Mutating a nanobody against a fungal NAD(P)-binding protein

This site poses a mixed chemical problem. It is built largely from loops, where charged side chains, nonpolar patches and exposed backbone lie close together, and a binder has to accommodate them all. The target is an NAD(P)-binding protein from leotiomyceta, possibly a single domain of it, and the binder is a 124-residue nanobody.

Target sequence: MSSSTPLVILCTGASRGIGFAIIQALASHPRTAGASFLLGCRSADKGKTAIDELRASKGITSSIEPVVLDVTSDESIRGALELVQRLYGRLDVLINNAGYAAIPSASEYSDWRDIYAKVYETNVTSVALMMQNFLPLLRKSTGTIINISSARGSAGLASGGALPPTVSVPYSVSKAALNMLTIETSRQVENQNVEFQLVSPGHCKTAFNGYRGTRDPLEGANVVVELVVARKSKYKNAGFWETRGASMDLVEIPW

Starting nanobody: EVQLVESGGGVVQPGRSLRLSCAASGFTFSSSIMHWVRQAPGKGLEWIGNIEPNSRTSYNPSLKSLVTISRDDSTNTLYLQMNSLRAEDTAIYYCARDNFDPENYHGEFDLSSWGKGTLVTVSS

This is the structural model for those sequences.
Amino acid sequence: MSSSTPLVILCTGASRGIGFAIIQALASHPRTAGASFLLGCRSADKGKTAIDELRASKGITSSIEPVVLDVTSDESIRGALELVQRLYGRLDVLINNAGYAAIPSASEYSDWRDIYAKVYETNVTSVALMMQNFLPLLRKSTGTIINISSARGSAGLASGGALPPTVSVPYSVSKAALNMLTIETSRQVENQNVEFQLVSPGHCKTAFNGYRGTRDPLEGANVVVELVVARKSKYKNAGFWETRGASMDLVEIPW
Amino acid sequence: EVQLVESGGGVVQPGRSLRLSCAASGFTFSSSIMHWVRQAPGKGLEWIGNIEPNSRTSYNPSLKSLVTISRDDSTNTLYLQMNSLRAEDTAIYYCARDNFDPENYHGEFDLSSWGKGTLVTVSS
Repeated sequence: MSSSTPLVILCTGASRGIGFAIIQALASHPRTAGASFLLGCRSADKGKTAIDELRASKGITSSIEPVVLDVTSDESIRGALELVQRLYGRLDVLINNAGYAAIPSASEYSDWRDIYAKVYETNVTSVALMMQNFLPLLRKSTGTIINISSARGSAGLASGGALPPTVSVPYSVSKAALNMLTIETSRQVENQNVEFQLVSPGHCKTAFNGYRGTRDPLEGANVVVELVVARKSKYKNAGFWETRGASMDLVEIPW
Repeated sequence: EVQLVESGGGVVQPGRSLRLSCAASGFTFSSSIMHWVRQAPGKGLEWIGNIEPNSRTSYNPSLKSLVTISRDDSTNTLYLQMNSLRAEDTAIYYCARDNFDPENYHGEFDLSSWGKGTLVTVSS
């Protein structure tokens, strides 16, 4: 770091899965190893376990603090904002990764209303509230919001037959909605100095030949790492990005 | 311990039908999404289709008219019915469990558990 104040990076849903992999990858990366990381988690115990695992990793010397954060609770979001303000007084990167999917029953529709509501609450409404609460800090830092979407949110890929049939229509709809939420928030005049990006942690490839025994979460994190470490003007604002395989080269996903 | 054991492979003549089975244990089969995948000699993996806990099926469009996937939750068994077999259907056929995770789902198949496969050879 040739200059200045260490970056402060908050990732929601970060105690496991892709969110954990994102923090792990950024904390290991030369350009962000000096950053302060806020690991958002719904459970203090799971957060503590995740941080212990990260601290045991060779080469990770970053500051990593837990943030107990339920993105579906306005009180919890407010508490997380107060904590970030108290500890650092700044936020440079907000990664909205917390998400939810479910498979509605096929024939009776008895669980549809509840499933659609829960998926939309987590994947759309919660992100809207997270962004509104943290944007004042992000405007001050000329920061970045990265919203974890999915290729399932692409009407172009779905209608063009590039994806296998979905097991969760409400999830796909929620990610298309998240895409629009992100685009429209980025267009508000007060947010013009904040970078907004949408990512899919999956691969953009033919729906029928992308096998792996177990998907490596670190490969899913690559798109986020590139967007965080790249120079500010390298990518257009409010883009929709993925990587192919283990590559760090970003590919644009059609809307 | 998750175990998937395919059976029913062998040598068959072109034009014939074949039914493959996959015996599952070590997980709650009735709540799992299950897949069939095949690999022809010298080729990559080809997704055949899947079946959800509610028995909804989805298929690779290129194979849809040739295959049917079914499940029997009482015996924890997944089935693949293949009809009008051709030489190009010669492959190792695998069943796989989708490791669907409501809180870490990103829209792709997560095939973490596979059987050893069963070889189907279509030969005159």

Nothing here is measured: the structures are predicted, and each outcome comes from comparing computed interfaces. Every step mutates the baseline, the best nanobody so far. Numbering runs sequentially along each chain and follows no antibody scheme.

1. Q: Does mutating proline 102 to methionine, in the CDR3 loop, give a binder at least as good as the baseline? A: No, it is predicted to fall far short. The proline rests against target Tyr100 and shares a backbone hydrogen bond with target Ala101. With methionine, no reliable binding arrangement emerges. A flexible side chain may support this stretch of loop less well than a ring.

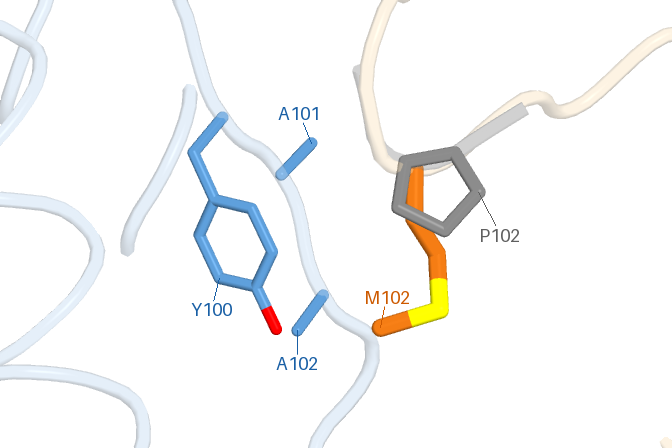
Proline 102 to methionine near target Tyr100 and Ala101, with the old side chain gray, the new one orange and target residues blue. Only one of the repeated predictions is pictured each time, with dashes for its possible hydrogen bonds; the discussion ignores those that don't recur across predictions.

2. Q: Does tyrosine 105 to isoleucine, also in CDR3, gain or lose affinity? A: It loses a great deal of predicted affinity. The tyrosine lies against target Ala101, Val167 and Tyr171, and its backbone hydrogen-bonds to that Tyr171. The variant cannot be placed with confidence, perhaps because a short, branched side chain cannot cover the same surface.

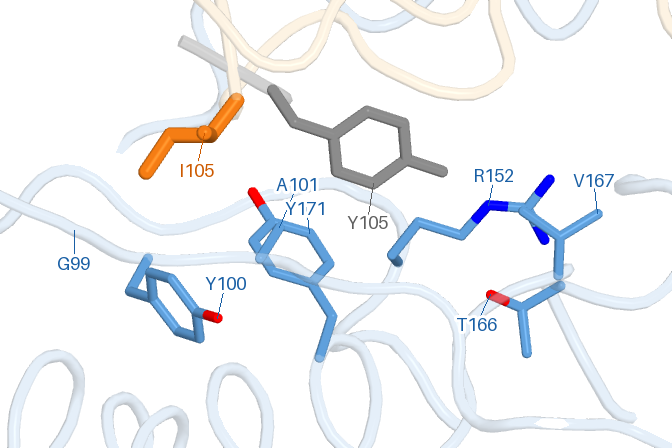
Tyrosine 105 to isoleucine, with target Ala101, Val167 and Tyr171.

3. Q: Does tyrosine 105 to phenylalanine compromise binding? A: Yes, severely, according to the prediction. The ring remains, yet the complex is again uncertain. This suggests that the hydroxyl matters, though the contacts do not show why: the hydrogen bond to target Tyr171 uses the binder's backbone.

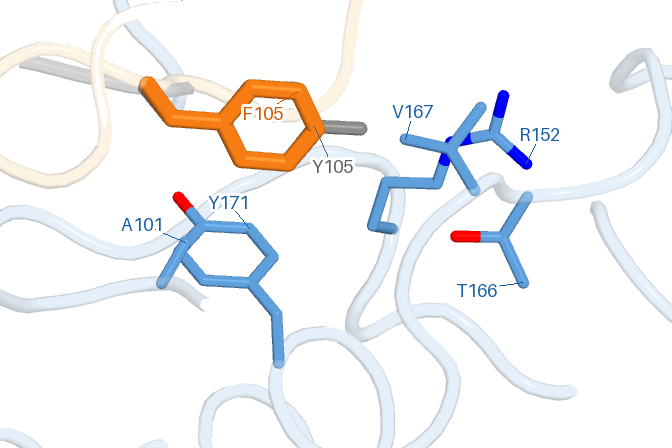
Tyrosine 105 to phenylalanine, with target Ala101, Val167 and Tyr171.

4. Q: After glutamate 52 to serine, in CDR2, does binding go down? A: No, predicted binding goes up, and this becomes the baseline. Glutamate leans on target Val167, whereas serine only grazes target Ile103. Taking a charge away from these nonpolar residues may help, even though binder Leu45 loses its contact with target Tyr211.

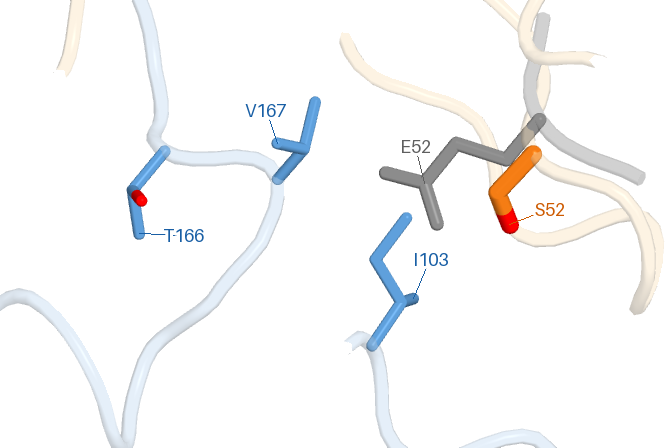
Glutamate 52 to serine, beside target Ile103 and Val167.

5. Q: Does glycine 107 to tryptophan, in CDR3, make the binder stickier? A: No, it is modelled as far less sticky. The glycine backbone hydrogen-bonds to target Arg152, and the tryptophan variant finds no convincing fit. There is probably too little room for so large a ring, or the loop needs a bend that glycine allows.

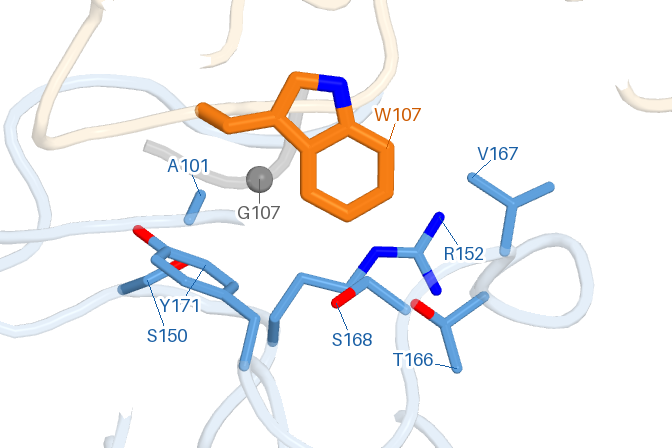
Glycine 107 to tryptophan, among target Ser150, Arg152 and Tyr171.

6. Q: Do histidine 106 to aspartate and glutamate 108 to glycine, together in CDR3, clear the bar set by the baseline? A: Yes, they are predicted to surpass it, and both are carried forward. Aspartate keeps the backbone hydrogen bond to target Ser150 and the contact with target Pro201, trades target Ile18 for Gly202, and adds a salt bridge to target Arg215. Binder position 108 touches the target only lightly before and after. The new charge pair is a plausible cause, but this step cannot separate the mutations.

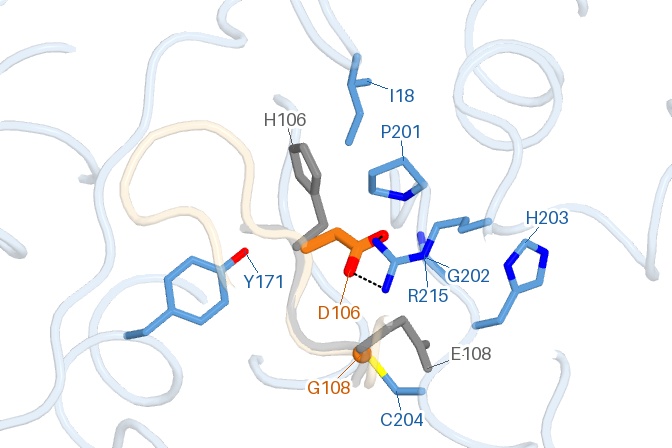
Histidine 106 to aspartate and glutamate 108 to glycine, with target Pro201, Gly202 and Arg215.

7. Q: Is affinity gained or lost with phenylalanine 109 to leucine plus leucine 111 to glutamine, both in CDR3? A: Computed affinity drops sharply. The phenylalanine nestles against target Pro164, Ala207 and Tyr211, with backbone hydrogen bonds to target Tyr211 and Arg215. Binder Leu111 also meets target Tyr211 and pairs backbones with target Gly213. The variant has no dependable placement, possibly because this nonpolar cluster is disrupted.

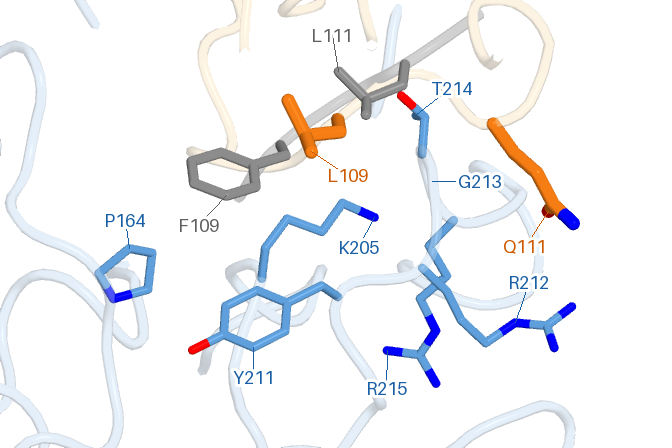
Phenylalanine 109 to leucine and leucine 111 to glutamine, near target Pro164, Tyr211 and Gly213.

8. Q: Does phenylalanine 109 to tryptophan, with leucine 111 to threonine, compromise binding? A: Yes, the predicted damage is large. No trustworthy arrangement replaces the contacts around target Pro164 and Tyr211. Tryptophan may be too bulky, or threonine too small and polar, and neither can be blamed alone.

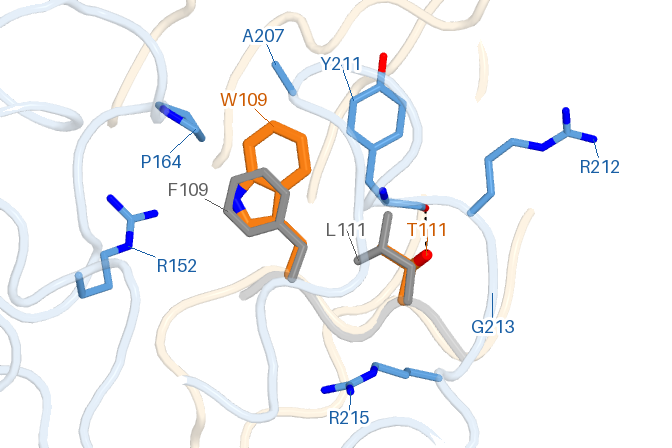
Phenylalanine 109 to tryptophan and leucine 111 to threonine, near target Pro164, Ala207 and Tyr211.

9. Q: After serine 112 to aspartate, late in CDR3, does binding go down? A: No, it is expected to stay about level, and the baseline is unchanged. Serine brushes target Gly213 and Thr214, and aspartate only the latter, as one might expect at the edge of an interface. Binder Asp110 gains a hydrogen bond to the backbone of target Arg215, without evident benefit.

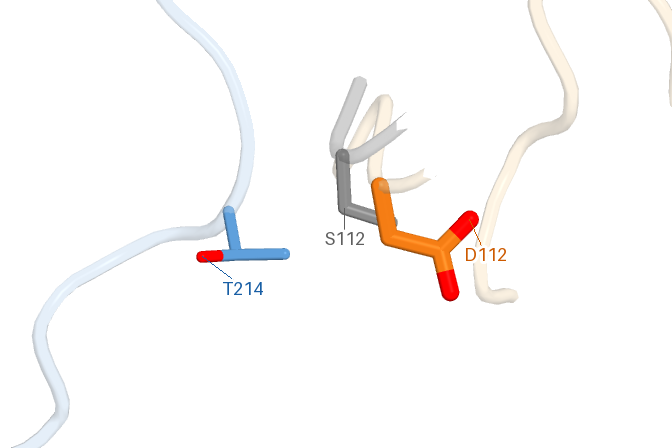
Serine 112 to aspartate, beside target Thr214.

10. Q: Does reverting aspartate 106 to histidine make the binder stickier? A: No, it is predicted to be less sticky, so aspartate stays. Histidine regains target Ile18 but gives up the salt bridge to target Arg215. Binder Phe109 also loses target Ala207, and binder Leu111 its backbone bond to target Gly213. Since binder Gly108 remains, this isolates a benefit of aspartate, probably from its charge.

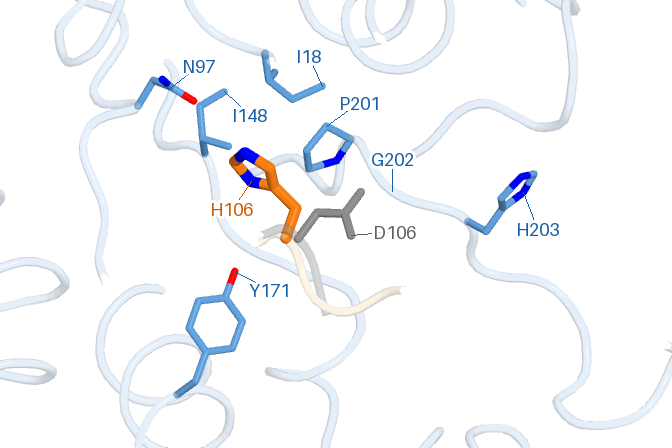
Aspartate 106 to histidine, with target Ile18, Pro201 and Gly202.

11. Q: Is a variant with aspartate 101 to glutamate and aspartate 110 to asparagine, both in CDR3, at least as good as the baseline? A: It roughly matches it in the prediction, and is not adopted. Binder position 101 loses its salt bridge to target Arg16, and neither new residue keeps a steady contact. Binder Asn104 also slips off target Gly17. Binder Asp110 only skims the target to begin with, and this particular salt bridge appears dispensable.

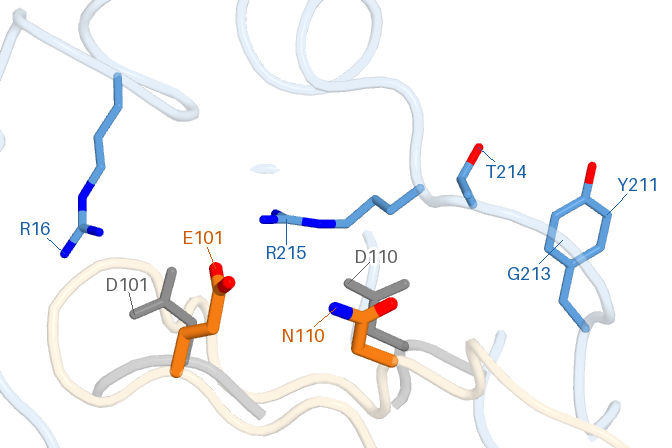
Aspartate 101 to glutamate and aspartate 110 to asparagine, with target Arg16, Tyr211 and Arg215.

12. Q: Do glutamate 103 to alanine and asparagine 104 to phenylalanine, in CDR3, gain or lose affinity? A: They bring a large predicted loss. Alanine touches target Arg16 and pairs backbones with target Ile18, but cannot keep glutamate's salt bridges to target Arg16 and Arg42. Phenylalanine keeps target Gly17 and reaches target Pro217, while dropping asparagine's hydrogen bond to the target Ile18 backbone. Binder Asp106 gains a bond to the target His203 backbone, but binder Pro102 loses target Tyr100 and Ala101, and binder Tyr105 its bond to target Tyr171. The pair seems to unsettle much of the loop.

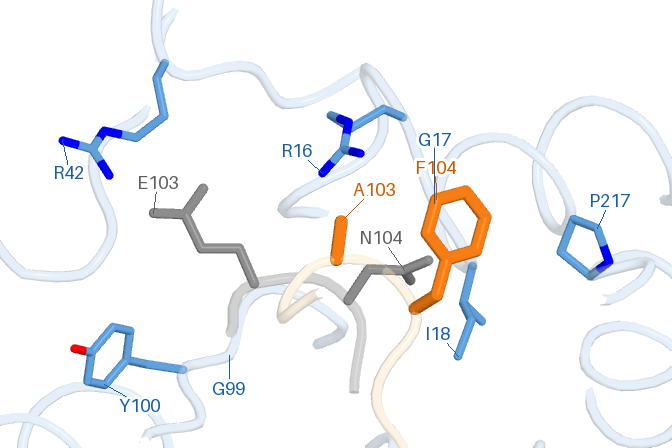
Glutamate 103 to alanine and asparagine 104 to phenylalanine, with target Arg16, Ile18, Arg42 and Pro217.

13. Q: Do asparagine 54 to arginine and serine 58 to asparagine, in CDR2, compromise binding? A: No, they are a predicted improvement, and both enter the baseline. Arginine stays against target Ser105, moves a hydrogen bond from the backbone of target Pro104 to that of Ile103, and reaches target Asp111 for a salt bridge. Binder Asn58 keeps target Pro165 and adds a bond to the target Thr166 backbone. Binder Arg56 now meets target Ala106, while binder Trp47 gains a backbone bond and Asn60 a contact, both with target Phe208. Longer polar side chains may reach these partners better, though each mutation's share is unknown.

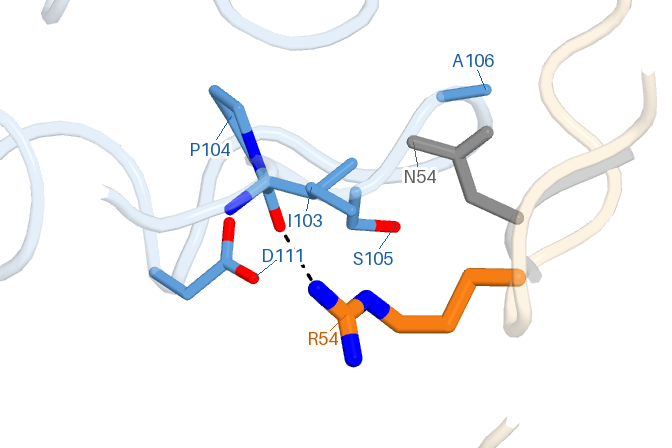
Asparagine 54 to arginine, with target Ile103, Ser105 and Asp111.

14. Q: On this baseline, does binding go down after tyrosine 105 to isoleucine? A: Yes, predicted binding falls steeply. The tyrosine still contacts target Ala101 and Tyr171, and without it the nanobody again has no well-defined position. The gains elsewhere apparently cannot make up for it.

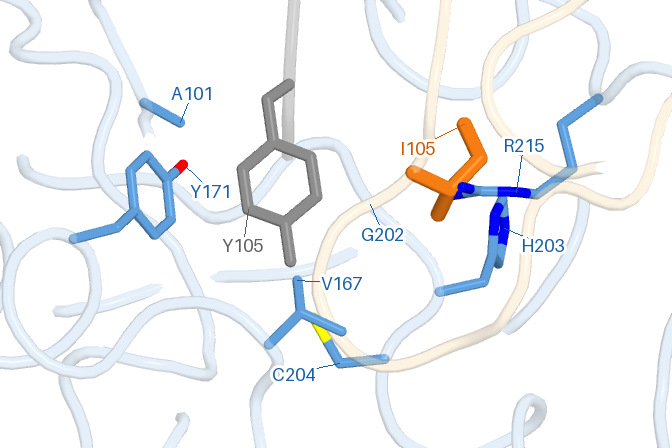
Tyrosine 105 to isoleucine, laid onto the earlier design's pose, near target Ala101, Val167 and Tyr171.

15. Q: Does proline 102 to histidine make the binder stickier? A: No, it is modelled as about equally sticky, and proline stays. Histidine preserves the contact with target Tyr100 and the backbone pairing with target Ala101, adds another bond to that backbone, and touches target Ala102. Binder Asn104 and Asp106 gain contacts with target Arg215, to no net advantage. A ring may suit this position better than methionine, although step 1 uses a different baseline.

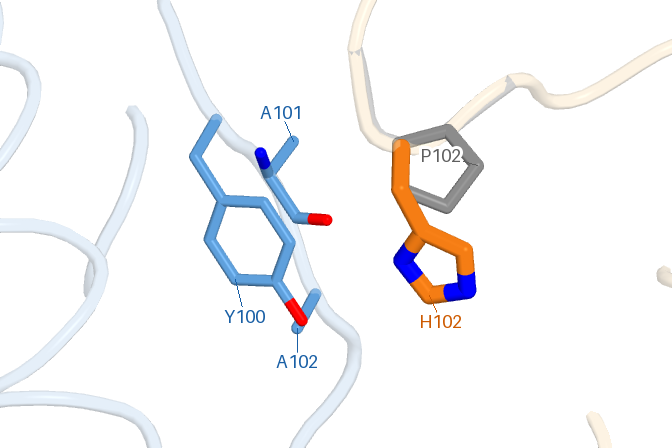
Proline 102 to histidine, with target Tyr100, Ala101 and Ala102.

16. Q: Do serine 52 to methionine and arginine 56 to valine, in CDR2, clear the baseline's bar? A: No, they are predicted to fall short. Methionine settles against target Ile103 and Val167, and binder Tyr105 also gains that valine contact. However, binder Val56 loses arginine's hydrogen bond to the target Ser105 backbone and scarcely reaches target Ala106. Binder Arg54 loses its salt bridge, and binder Trp47 its backbone bond. The added nonpolar contact seems not to repay these polar losses.

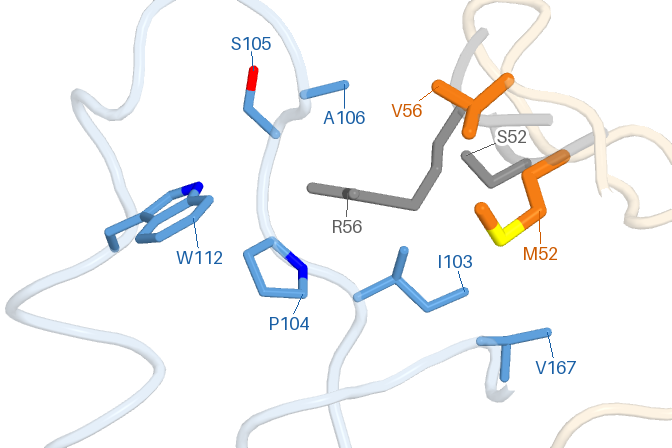
Serine 52 to methionine and arginine 56 to valine, with target Ile103, Ser105, Ala106 and Val167.

The best design overall comes from step 13. It carries glutamate 52 to serine, asparagine 54 to arginine, serine 58 to asparagine, histidine 106 to aspartate and glutamate 108 to glycine. It is predicted to bind far better than the start, with a confidently modelled interface.

Final nanobody: EVQLVESGGGVVQPGRSLRLSCAASGFTFSSSIMHWVRQAPGKGLEWIGNISPRSRTNYNPSLKSLVTISRDDSTNTLYLQMNSLRAEDTAIYYCARDNFDPENYDGGFDLSSWGKGTLVTVSS

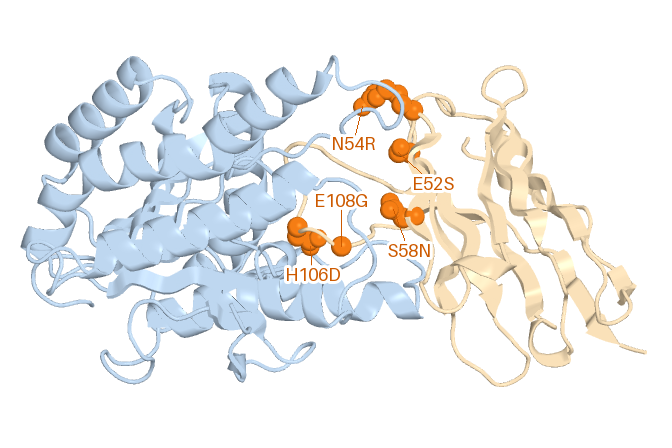
The final complex, with the target pale blue, the binder pale orange and side chains that differ from the start as orange spheres.

The predictions favor a binder whose CDR3 carries the interface. Within that loop they favor tyrosine at 105, glycine at 107, and aspartate at 106 facing target Arg215, with proline or histidine at 102. On evidence from paired mutations, they also favor an acidic Glu103 and a polar Asn104 facing target Arg16, Arg42 and Ile18, and a nonpolar Phe109 and Leu111 near target Pro164 and Tyr211.

In the binder's CDR2, they favor a small, uncharged residue at 52 and polar side chains that reach the target's backbone: arginine at 54, which also pairs with target Asp111, arginine at 56 and asparagine at 58. Binder positions 101, 110 and 112 tolerate the polar replacements tried. The predictions argue against bulk at 107, against even phenylalanine at 105, and against trading established polar contacts for nonpolar ones.